# Reading a Nanobody Interface, Mutation by Mutation

The target is a bacterial acyl-CoA thioesterase, from a family of enzymes that split acyl-CoA into a free acid and coenzyme A. The binder is a nanobody.

Target sequence: MSTPHTTDFTVSETWLDSFGHVNNARYLEIFEQARWNWLVAGGIDSGLIRSTGIGPVILELTLRFRKELLPRQQFRIHSWCESYRKKILIIQQELRLLDAQGASDELAAEIRLTAGLMDLAERKLIDPPPEWQAGMGVEWEA
Starting nanobody: QVQLQESGGGLVQAGGSLRLSCAASGSTDNIVFYGWYRQAPGKQREFVAISIARNTAYAGSVKGRFTISRDNAKNTVYLQMNSLEPEDTAVYYCNVYANGRKYWGQGTQVTVSA

The predicted pose of the binder on its target:
């Protein structure tokens, strides 16, 4: 289990649907942005993906909604790798509202992803190269 | 665009220590990570250690004995190798990812005698 990476957000009014709720697809985009911030902070950028032809793929995900997001609320997404065994990476992310002191508080949404690294030319899952293991801060179990 | 020069290899008795260095020159402003790999005779090149962002990682066979470090001012990566054993005998290569590409050094021989 890796140390969680965090990204802070503020709920934008542009995220709301006609009923005043954050669009469900927007949640997926926000969680994805947090994952990219996590990878980039660990040294995994699009240049590495292009030059190596190795990229992350999501095999399945479960998104759970727990509390409504209100406009201008501040929240923090915590992202971490739960396990990386053989070719299968389990990622967890939690969206937590921030309290008045800016600390992470109530869980508003969470996502669990089953993912892997793919050789994009051969279209097959591979064992994680060392830069991915180190960049994500994960111990790989071969 | 990036040139790598390894040094510090040699012959050492089991239980001893060596420190490898790899100096990067050329277009070094965009180095993302440094790594060490090794290749024993008749075997495939294998991962040893990597330093990327604020993280490091090691092959299981060298954890606790080897330490990677770097001096960003000198664009140099080091591999401190302690408690060396004959099975550590190999040519050690540094590699660097910079400017969207990986670069490899020419290697330095490490020989650990029984």
């Amino acid at each position: 289990m890796s140390t969680p990476h965090t990204t802070d957000f503020t709920v934008s009014e542009t995220w709301l649907d006609s009923f005043g709720h954050v669009n469900n697809a927007r949640y997926l985009e926000i969680f994805e942005q947090a994952r990219w911030n996590w990878l980039v902070a660990g040294g995994i950028d699009s240049g590495l993906i292009r030059s190596t032809g190795i990229g992350p793929v999501i095999l399945e995900l479960t998104l759970r909604f727990r509390k409504e997001l209100l406009p201008r609320q501040q929240f923090r997404i915590h992202s971490w790798c739960e396990s990386y065994r053989k070719k299968i990476l389990i990622i967890q992310q939690e969206l937590r509202l921030l309290d008045a002191q800016g600390a992470s508080d109530e869980l508003a949404a969470e996502i669990r992803l089953t993912a892997g690294l793919m050789d994009l030319a051969e279209r097959k899952l591979i064992d994680p190269p060392p830069e991915w293991q180190a960049g994500m801060g994960v111990e790989w179990e071969a | 665009q990036v040139q790598l020069q390894e040094s510090g290899g040699g012959l050492v008795q089991a239980g001893g220590s060596l420190r490898l260095s790899c100096a990067a020159s050329g277009s070094t402003d965009n180095i993302v990570f440094y790594g060490w790999y090794r290749q024993a005779p008749g075997k495939q090149r294998e991962f040893v250690a990597i330093s990327i962002a604020r993280n490091t990682a090691y092959a299981g066979s060298v954890k606790g004995r080897f330490t990677i470090s770097r001096d960003n001012a000198k664009n140099t990566v080091y591999l401190q190798m302690n408690s060396l054993e004959p099975e550590d005998t190999a040519v050690y290569y540094c590699n660097v990812y910079a400017n969207g590409r990986k670069y490899w050094g020419q290697g330095t021989q490490v020989t650990v005698s029984a």

Residue numbers simply count along each chain, so they differ from standard antibody numbering. The structures are models, and every effect on binding reported here rests on a computed interface score, not an experiment.

## The site and the starting contacts

The nanobody sits over two stretches of the target. One runs from Trp38 to Thr52 and is rich in glycine and small residues; the other runs from Pro130 to Glu139 and includes the acidic Glu131. Much of the surface is nonpolar, and its glycines leave backbone exposed.

In the starting model, the binder's CDR2 covers the middle: Ile50 rests against Pro130 and Glu131, Ile52 against Gly42, Gly43, Ala134 and Gly135, and Asn55 hydrogen-bonds to the backbone of Ala134. Phe33 in CDR1 and Lys102 in CDR3 both meet Glu131, while Tyr97 in CDR3 reaches Leu48. Each variant below is compared with the parent, the best design so far.

## CDR2 over the 130–139 stretch

Following A57P, the target is predicted to be bound far worse than by the parent. Ala57 lies late in CDR2 and makes only marginal contact with the target's Ala134. The model cannot place the proline variant with confidence, so its new contacts are unknown. Proline restricts the backbone, which may disturb the loop more than the loss of so small a contact would suggest. The parent is unchanged.

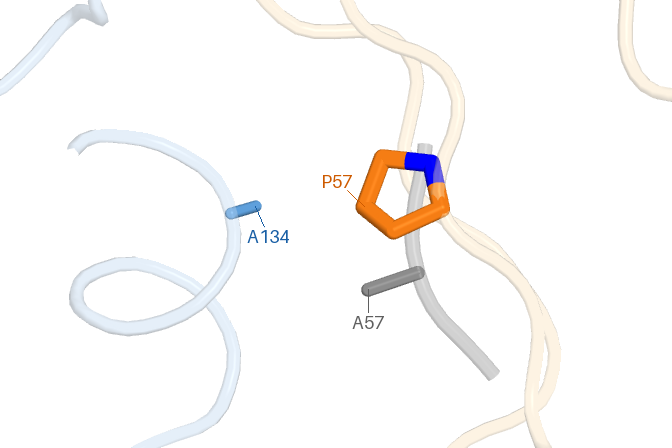
Close-up of A57P near the target's Ala134, with the old side chain in gray, the new one in orange and the target in blue. In every panel, a dashed line is a polar contact in that particular model; only those that persist from model to model count as bonds in the text.

With I52W + N55F in place, predicted binding to the target is far weaker than for the parent. Ile52 nestles among Gly42, Gly43, Ala134 and Gly135, and Asn55 adds its hydrogen bond to the backbone of Ala134. Neither new ring has a reliable position in the model. Both are bulky, and phenylalanine cannot make asparagine's side-chain hydrogen bond, but the pair alone cannot show which change matters more. The parent stays.

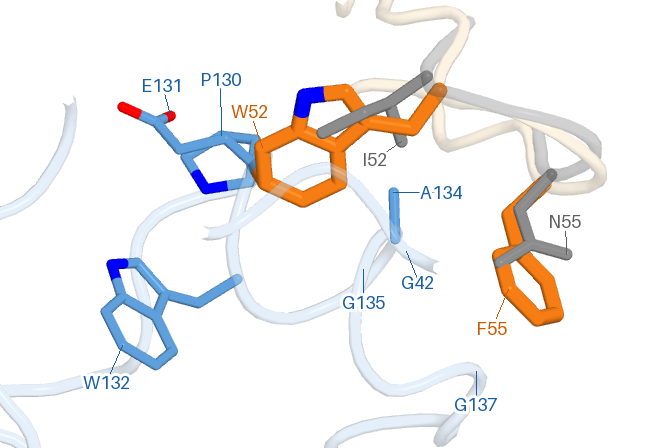
Close-up of I52W + N55F, with target residues including Gly42, Glu131, Ala134 and Gly135.

If the binder undergoes I50T, its complex with the target is expected to form far less readily. Ile50 lies against the target's Pro130 and Glu131. Threonine is similar in shape but carries a hydroxyl, and the modelled interface is no longer trustworthy. A likely reason is that this spot prefers a fully nonpolar side chain. The mutation is not kept.

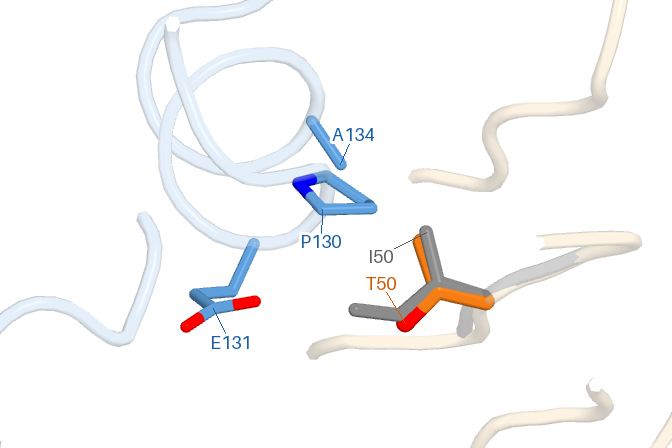
Close-up of I50T laid onto the earlier design's pose, with the target's Pro130, Glu131 and Ala134.

## CDR3 over Leu48

What Y97F produces, where the target is concerned, is much tighter predicted binding. Tyr97 touches Leu48 and hydrogen-bonds to its backbone. Phe97 gives up that bond but still covers Leu48 and now reaches Thr52. Elsewhere, Asn55 gains a hydrogen bond to the backbone of Gly135, while the contacts of Val32 with Gly43 and Ile52 with Gly42 disappear, as does the salt bridge from Lys102 to Glu131. Phenylalanine's less polar ring may suit Leu48 better, but with so many contacts lost, the list does not really explain a gain this large. Y97F becomes part of the new parent.

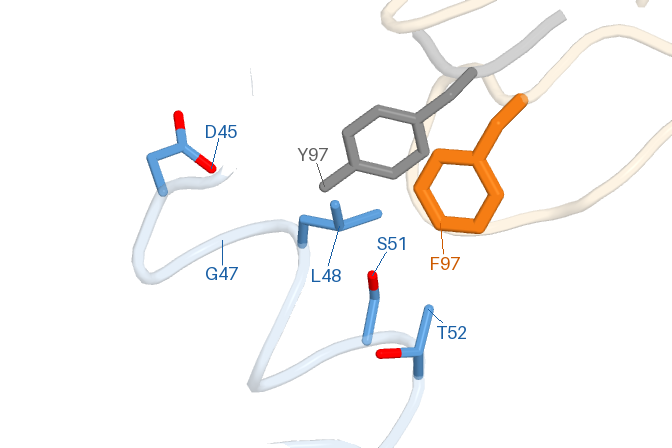
Close-up of Y97F, with the target's Asp45, Gly47, Leu48, Ser51 and Thr52.

## CDR2 and CDR1 around Glu131 and Ala134

Per the model, I50Y probably lowers affinity for the target by a wide margin. Ile50 still sits on Pro130 and Glu131 in the parent, and the tyrosine replacing it has no dependable placement. Threonine was too polar here, perhaps; tyrosine is both larger and capped with a hydroxyl, so size, polarity or both could be at fault. Ile50 remains.

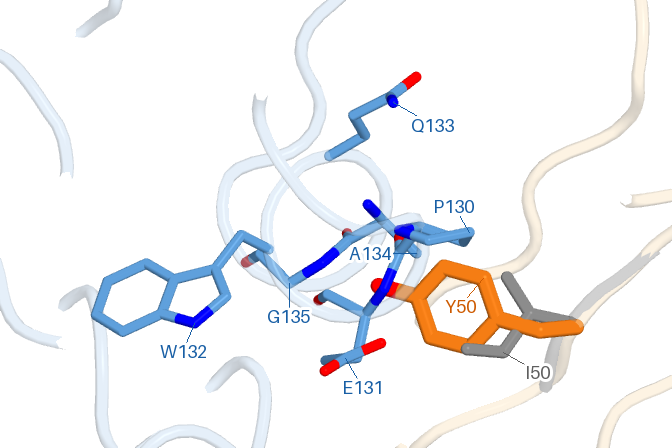
Close-up of I50Y laid onto the earlier design's pose, with target residues including Pro130, Glu131 and Ala134.

Following I52T, the target is predicted to be held far less well than by the parent. Ile52 now rests on Gly43 and Ala134. Threonine is slightly smaller and more polar, and the model loses confidence in how the partners meet. The plainest inference is that a hydroxyl is a poor trade for nonpolar surface beside Ala134. The parent carries on as it was.

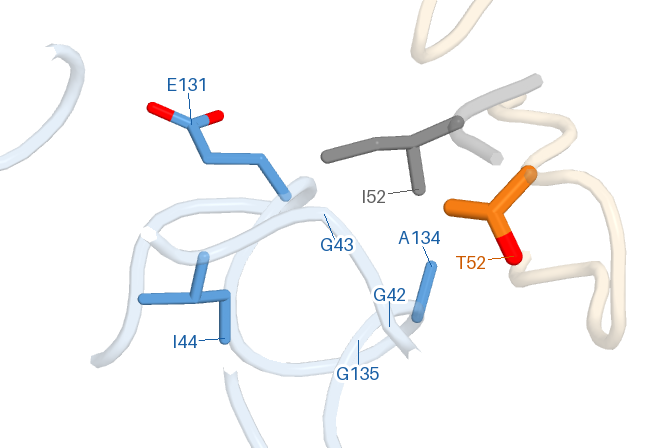
Close-up of I52T, with target residues including Gly42, Gly43, Ala134 and Gly135.

With F33H in place, binding to the target is predicted to be far weaker than for the parent. Phe33, in CDR1, lies against Glu131. Histidine keeps an aromatic ring, but a smaller and more polar one, and no reliable interface emerges. Although histidine can carry a positive charge, proximity to an acidic residue does not rescue it here; the nonpolar bulk of phenylalanine may count for more. Phe33 is retained.

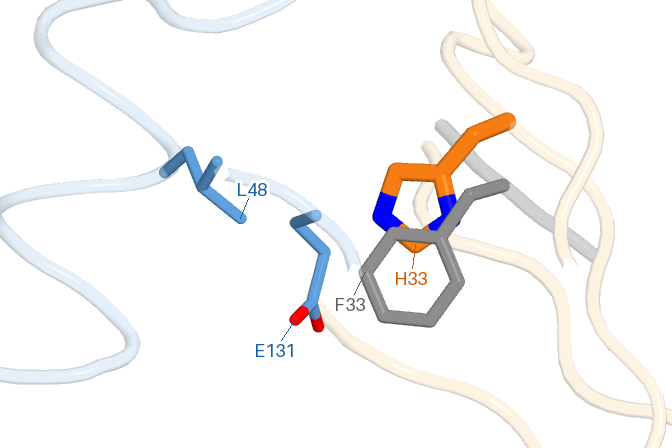
Close-up of F33H, with the target's Leu48 and Glu131.

If the binder undergoes I52W, now by itself, its complex with the target is expected to form far less readily. Ile52 has the same neighbors as before, Gly43 and Ala134, and the tryptophan cannot be positioned with confidence. Tryptophan is nonpolar for the most part, so its much greater size is the likelier problem. This also shows that the exchange at 52 is predicted to be harmful without any change at 55. It is set aside.

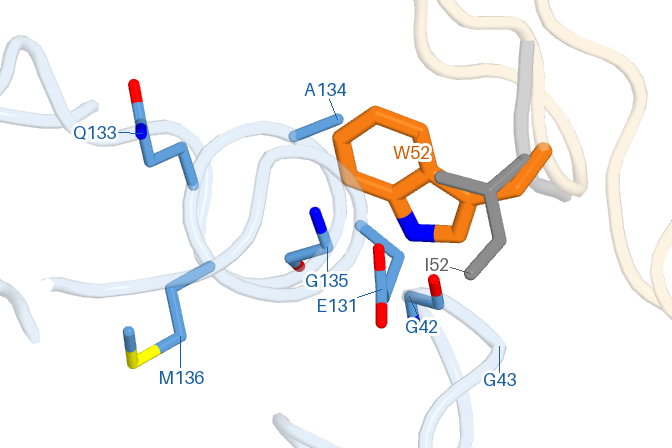
Close-up of I52W laid onto the earlier design's pose, with target residues including Gly42, Gly43, Glu131 and Ala134.

What I50L + N55G produces, where the target is concerned, is tighter predicted binding, by a clear margin. Leu50 keeps the contacts with Pro130 and Glu131. Gly55 gives up asparagine's hydrogen bonds to the backbone of Ala134 and Gly135, leaving only a faint touch on Ala134. Meanwhile the neighboring Arg54 settles against Gly42, pairs with it backbone to backbone, and its side chain hydrogen-bonds to the backbone of Trp38. Those new arginine contacts may outweigh the lost ones, though the two mutations cannot be credited separately. Both enter the parent.

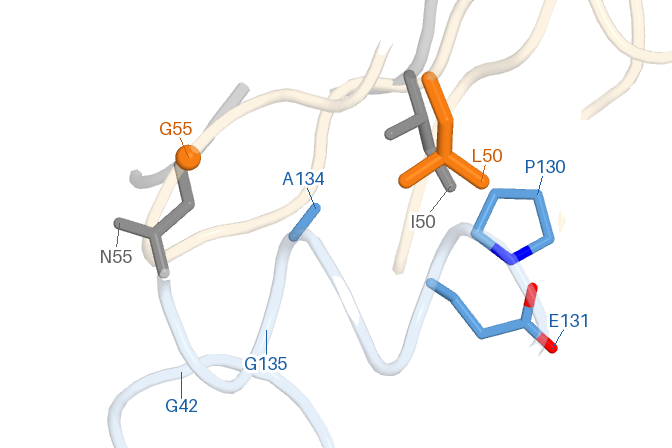
Close-up of I50L + N55G, with the target's Gly42, Pro130, Glu131, Ala134 and Gly135.

## Arg54 and its neighbors

Per the model, R54T + F97M probably lowers affinity for the target severely. In the parent, Arg54 hydrogen-bonds through its side chain to the backbone of Trp38 and Gly135, and lies along Gly42 and Gly135 to Gly137; Phe97 covers Leu48 and Ser51. The variant has no credible pose. Threonine is too short to replace arginine's long, charged side chain, which may be part of the cause, but the share due to methionine is unknown. Neither mutation is adopted.

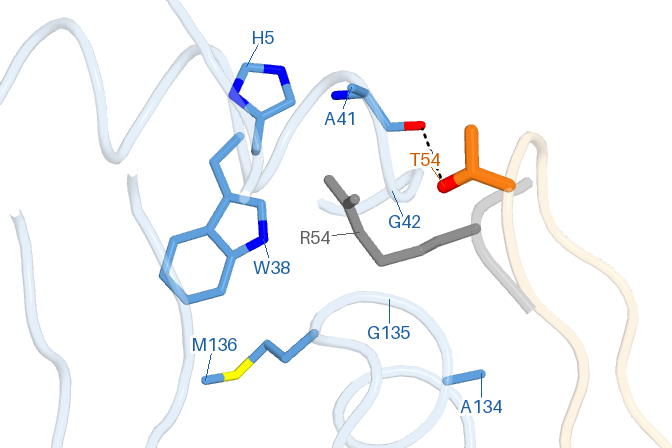
Close-up of R54T, with target residues including Trp38, Gly42, Ala134 and Gly135.

Following F33Q + L50Q, the target is predicted to be bound far worse than by the parent. Phe33 and Leu50 both lie against Glu131, and Leu50 also covers Pro130. Two glutamines put polar amides in place of nonpolar side chains, and the modelled contacts become unreliable. That change in polarity is a reasonable explanation, without saying which position suffers more. The parent is untouched.

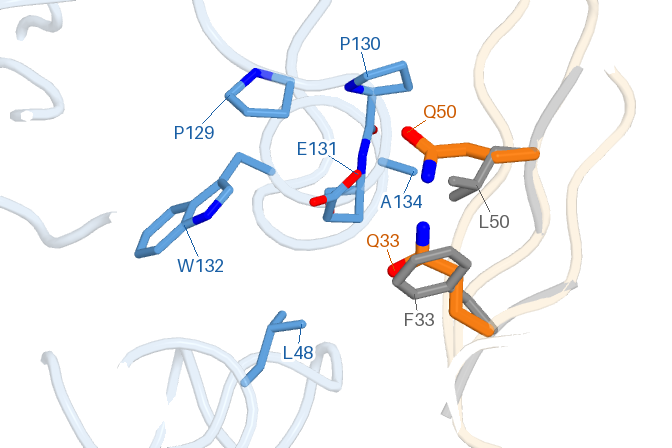
Close-up of F33Q + L50Q laid onto the earlier design's pose, with target residues including Leu48, Pro130 and Glu131.

With G55Y in place, predicted binding to the target is far weaker than for the parent. Gly55 has no side chain and only grazes Ala134. Tyrosine adds a large ring where there was none, and the model cannot settle on an interface. Crowding is the probable reason. Glycine stays at 55.

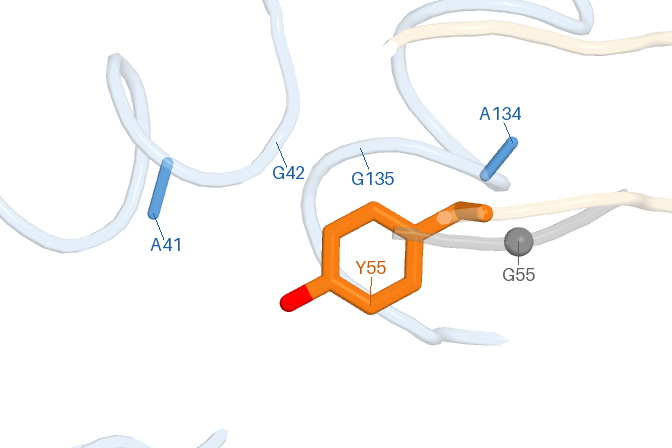
Close-up of G55Y, with the target's Ala41, Gly42, Ala134 and Gly135.

## The tip of CDR3

If the binder undergoes G100L, its complex with the target is expected to form more readily, a clear improvement. Gly100 has little more than a passing contact with Ser51. Leu100 instead lies on Gly47, and Arg54 additionally rests on Trp38. Leucine probably helps by supplying nonpolar surface that glycine lacks. The mutation joins the parent.

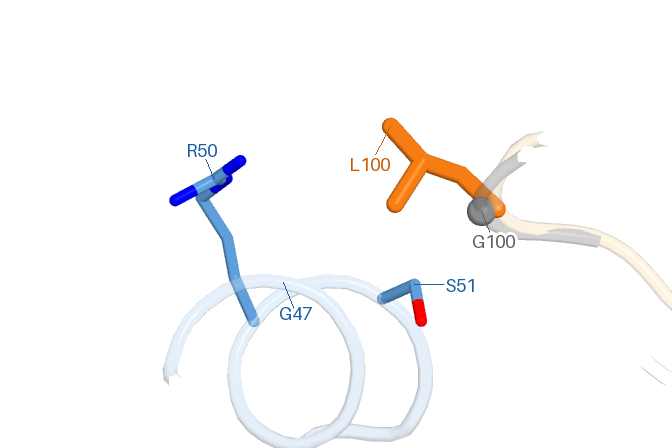
Close-up of G100L, with the target's Gly47, Arg50 and Ser51.

## CDR1 and CDR2 together

What F33I + A53F produces, where the target is concerned, is much weaker predicted binding. Phe33 meets Glu131, while Ala53 sits on Gly42. Isoleucine stays nonpolar but loses the aromatic ring; phenylalanine at 53 is far larger than alanine. No confident arrangement results, and either change could be responsible. Both are dropped.

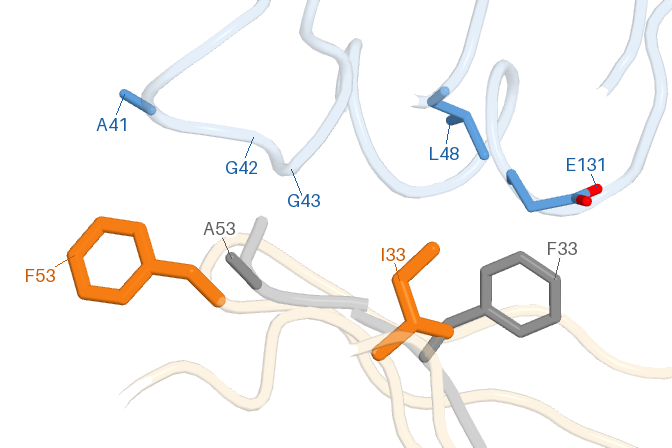
Close-up of F33I + A53F, with the target's Ala41, Gly42, Gly43, Leu48 and Glu131.

Per the model, I52L + G55N probably lowers affinity for the target by a large amount. Ile52 contacts Gly43 and Ala134, and Gly55 barely reaches Ala134. Leucine matches isoleucine in size and polarity, and asparagine was tolerated at 55 in an earlier parent, so the size of the drop is surprising. With no dependable pose, the contacts offer no explanation. The parent stands.

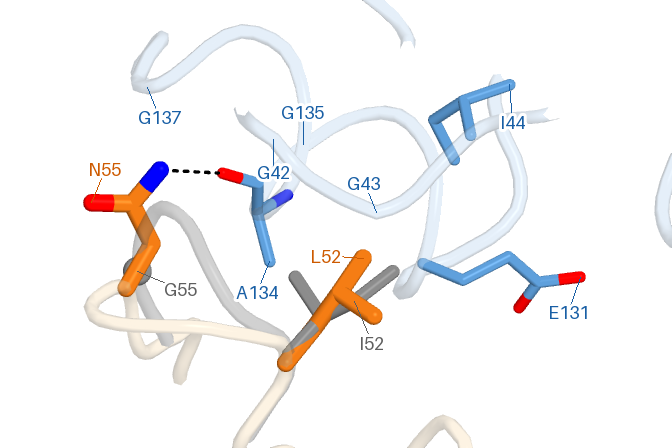
Close-up of I52L + G55N, with target residues including Gly42, Gly43, Ala134 and Gly135.

## What this target wants from a binder

The best design carries Y97F, I50L, N55G and G100L, and is predicted to bind far better than the start.

Best design: QVQLQESGGGLVQAGGSLRLSCAASGSTDNIVFYGWYRQAPGKQREFVALSIARGTAYAGSVKGRFTISRDNAKNTVYLQMNSLEPEDTAVYYCNVFANLRKYWGQGTQVTVSA

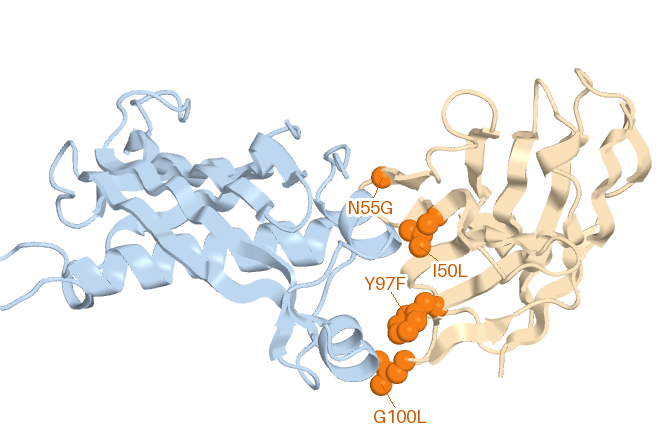
The whole final complex, with the target in pale blue, the binder in pale orange and the side chains that differ from the start as orange spheres.

The predictions favor a snug, mostly nonpolar CDR2. Position 50 wants isoleucine or leucine against Pro130 and Glu131; threonine and tyrosine both fare badly. Position 52 wants isoleucine beside Gly43 and Ala134: threonine and tryptophan each fail alone, while leucine was tried only alongside G55N. Position 55 should stay small, with tyrosine clearly disfavored, though glycine's own benefit was never separated from that of I50L.

Phenylalanine is favored at 33 against Glu131, and at 97 over Leu48, where it is predicted to beat tyrosine. Leucine at 100 adds useful cover on Gly47. Arginine at 54 looks valuable for its many contacts with Trp38, Gly42 and Gly135, but it was replaced only together with Phe97, so its importance is an inference. Alanine suits 57, where proline is disfavored, and probably 53, where phenylalanine was tested only in a pair.

Above all, the predictions advise against bulky rings in the middle of CDR2 and polar replacements for its nonpolar anchors.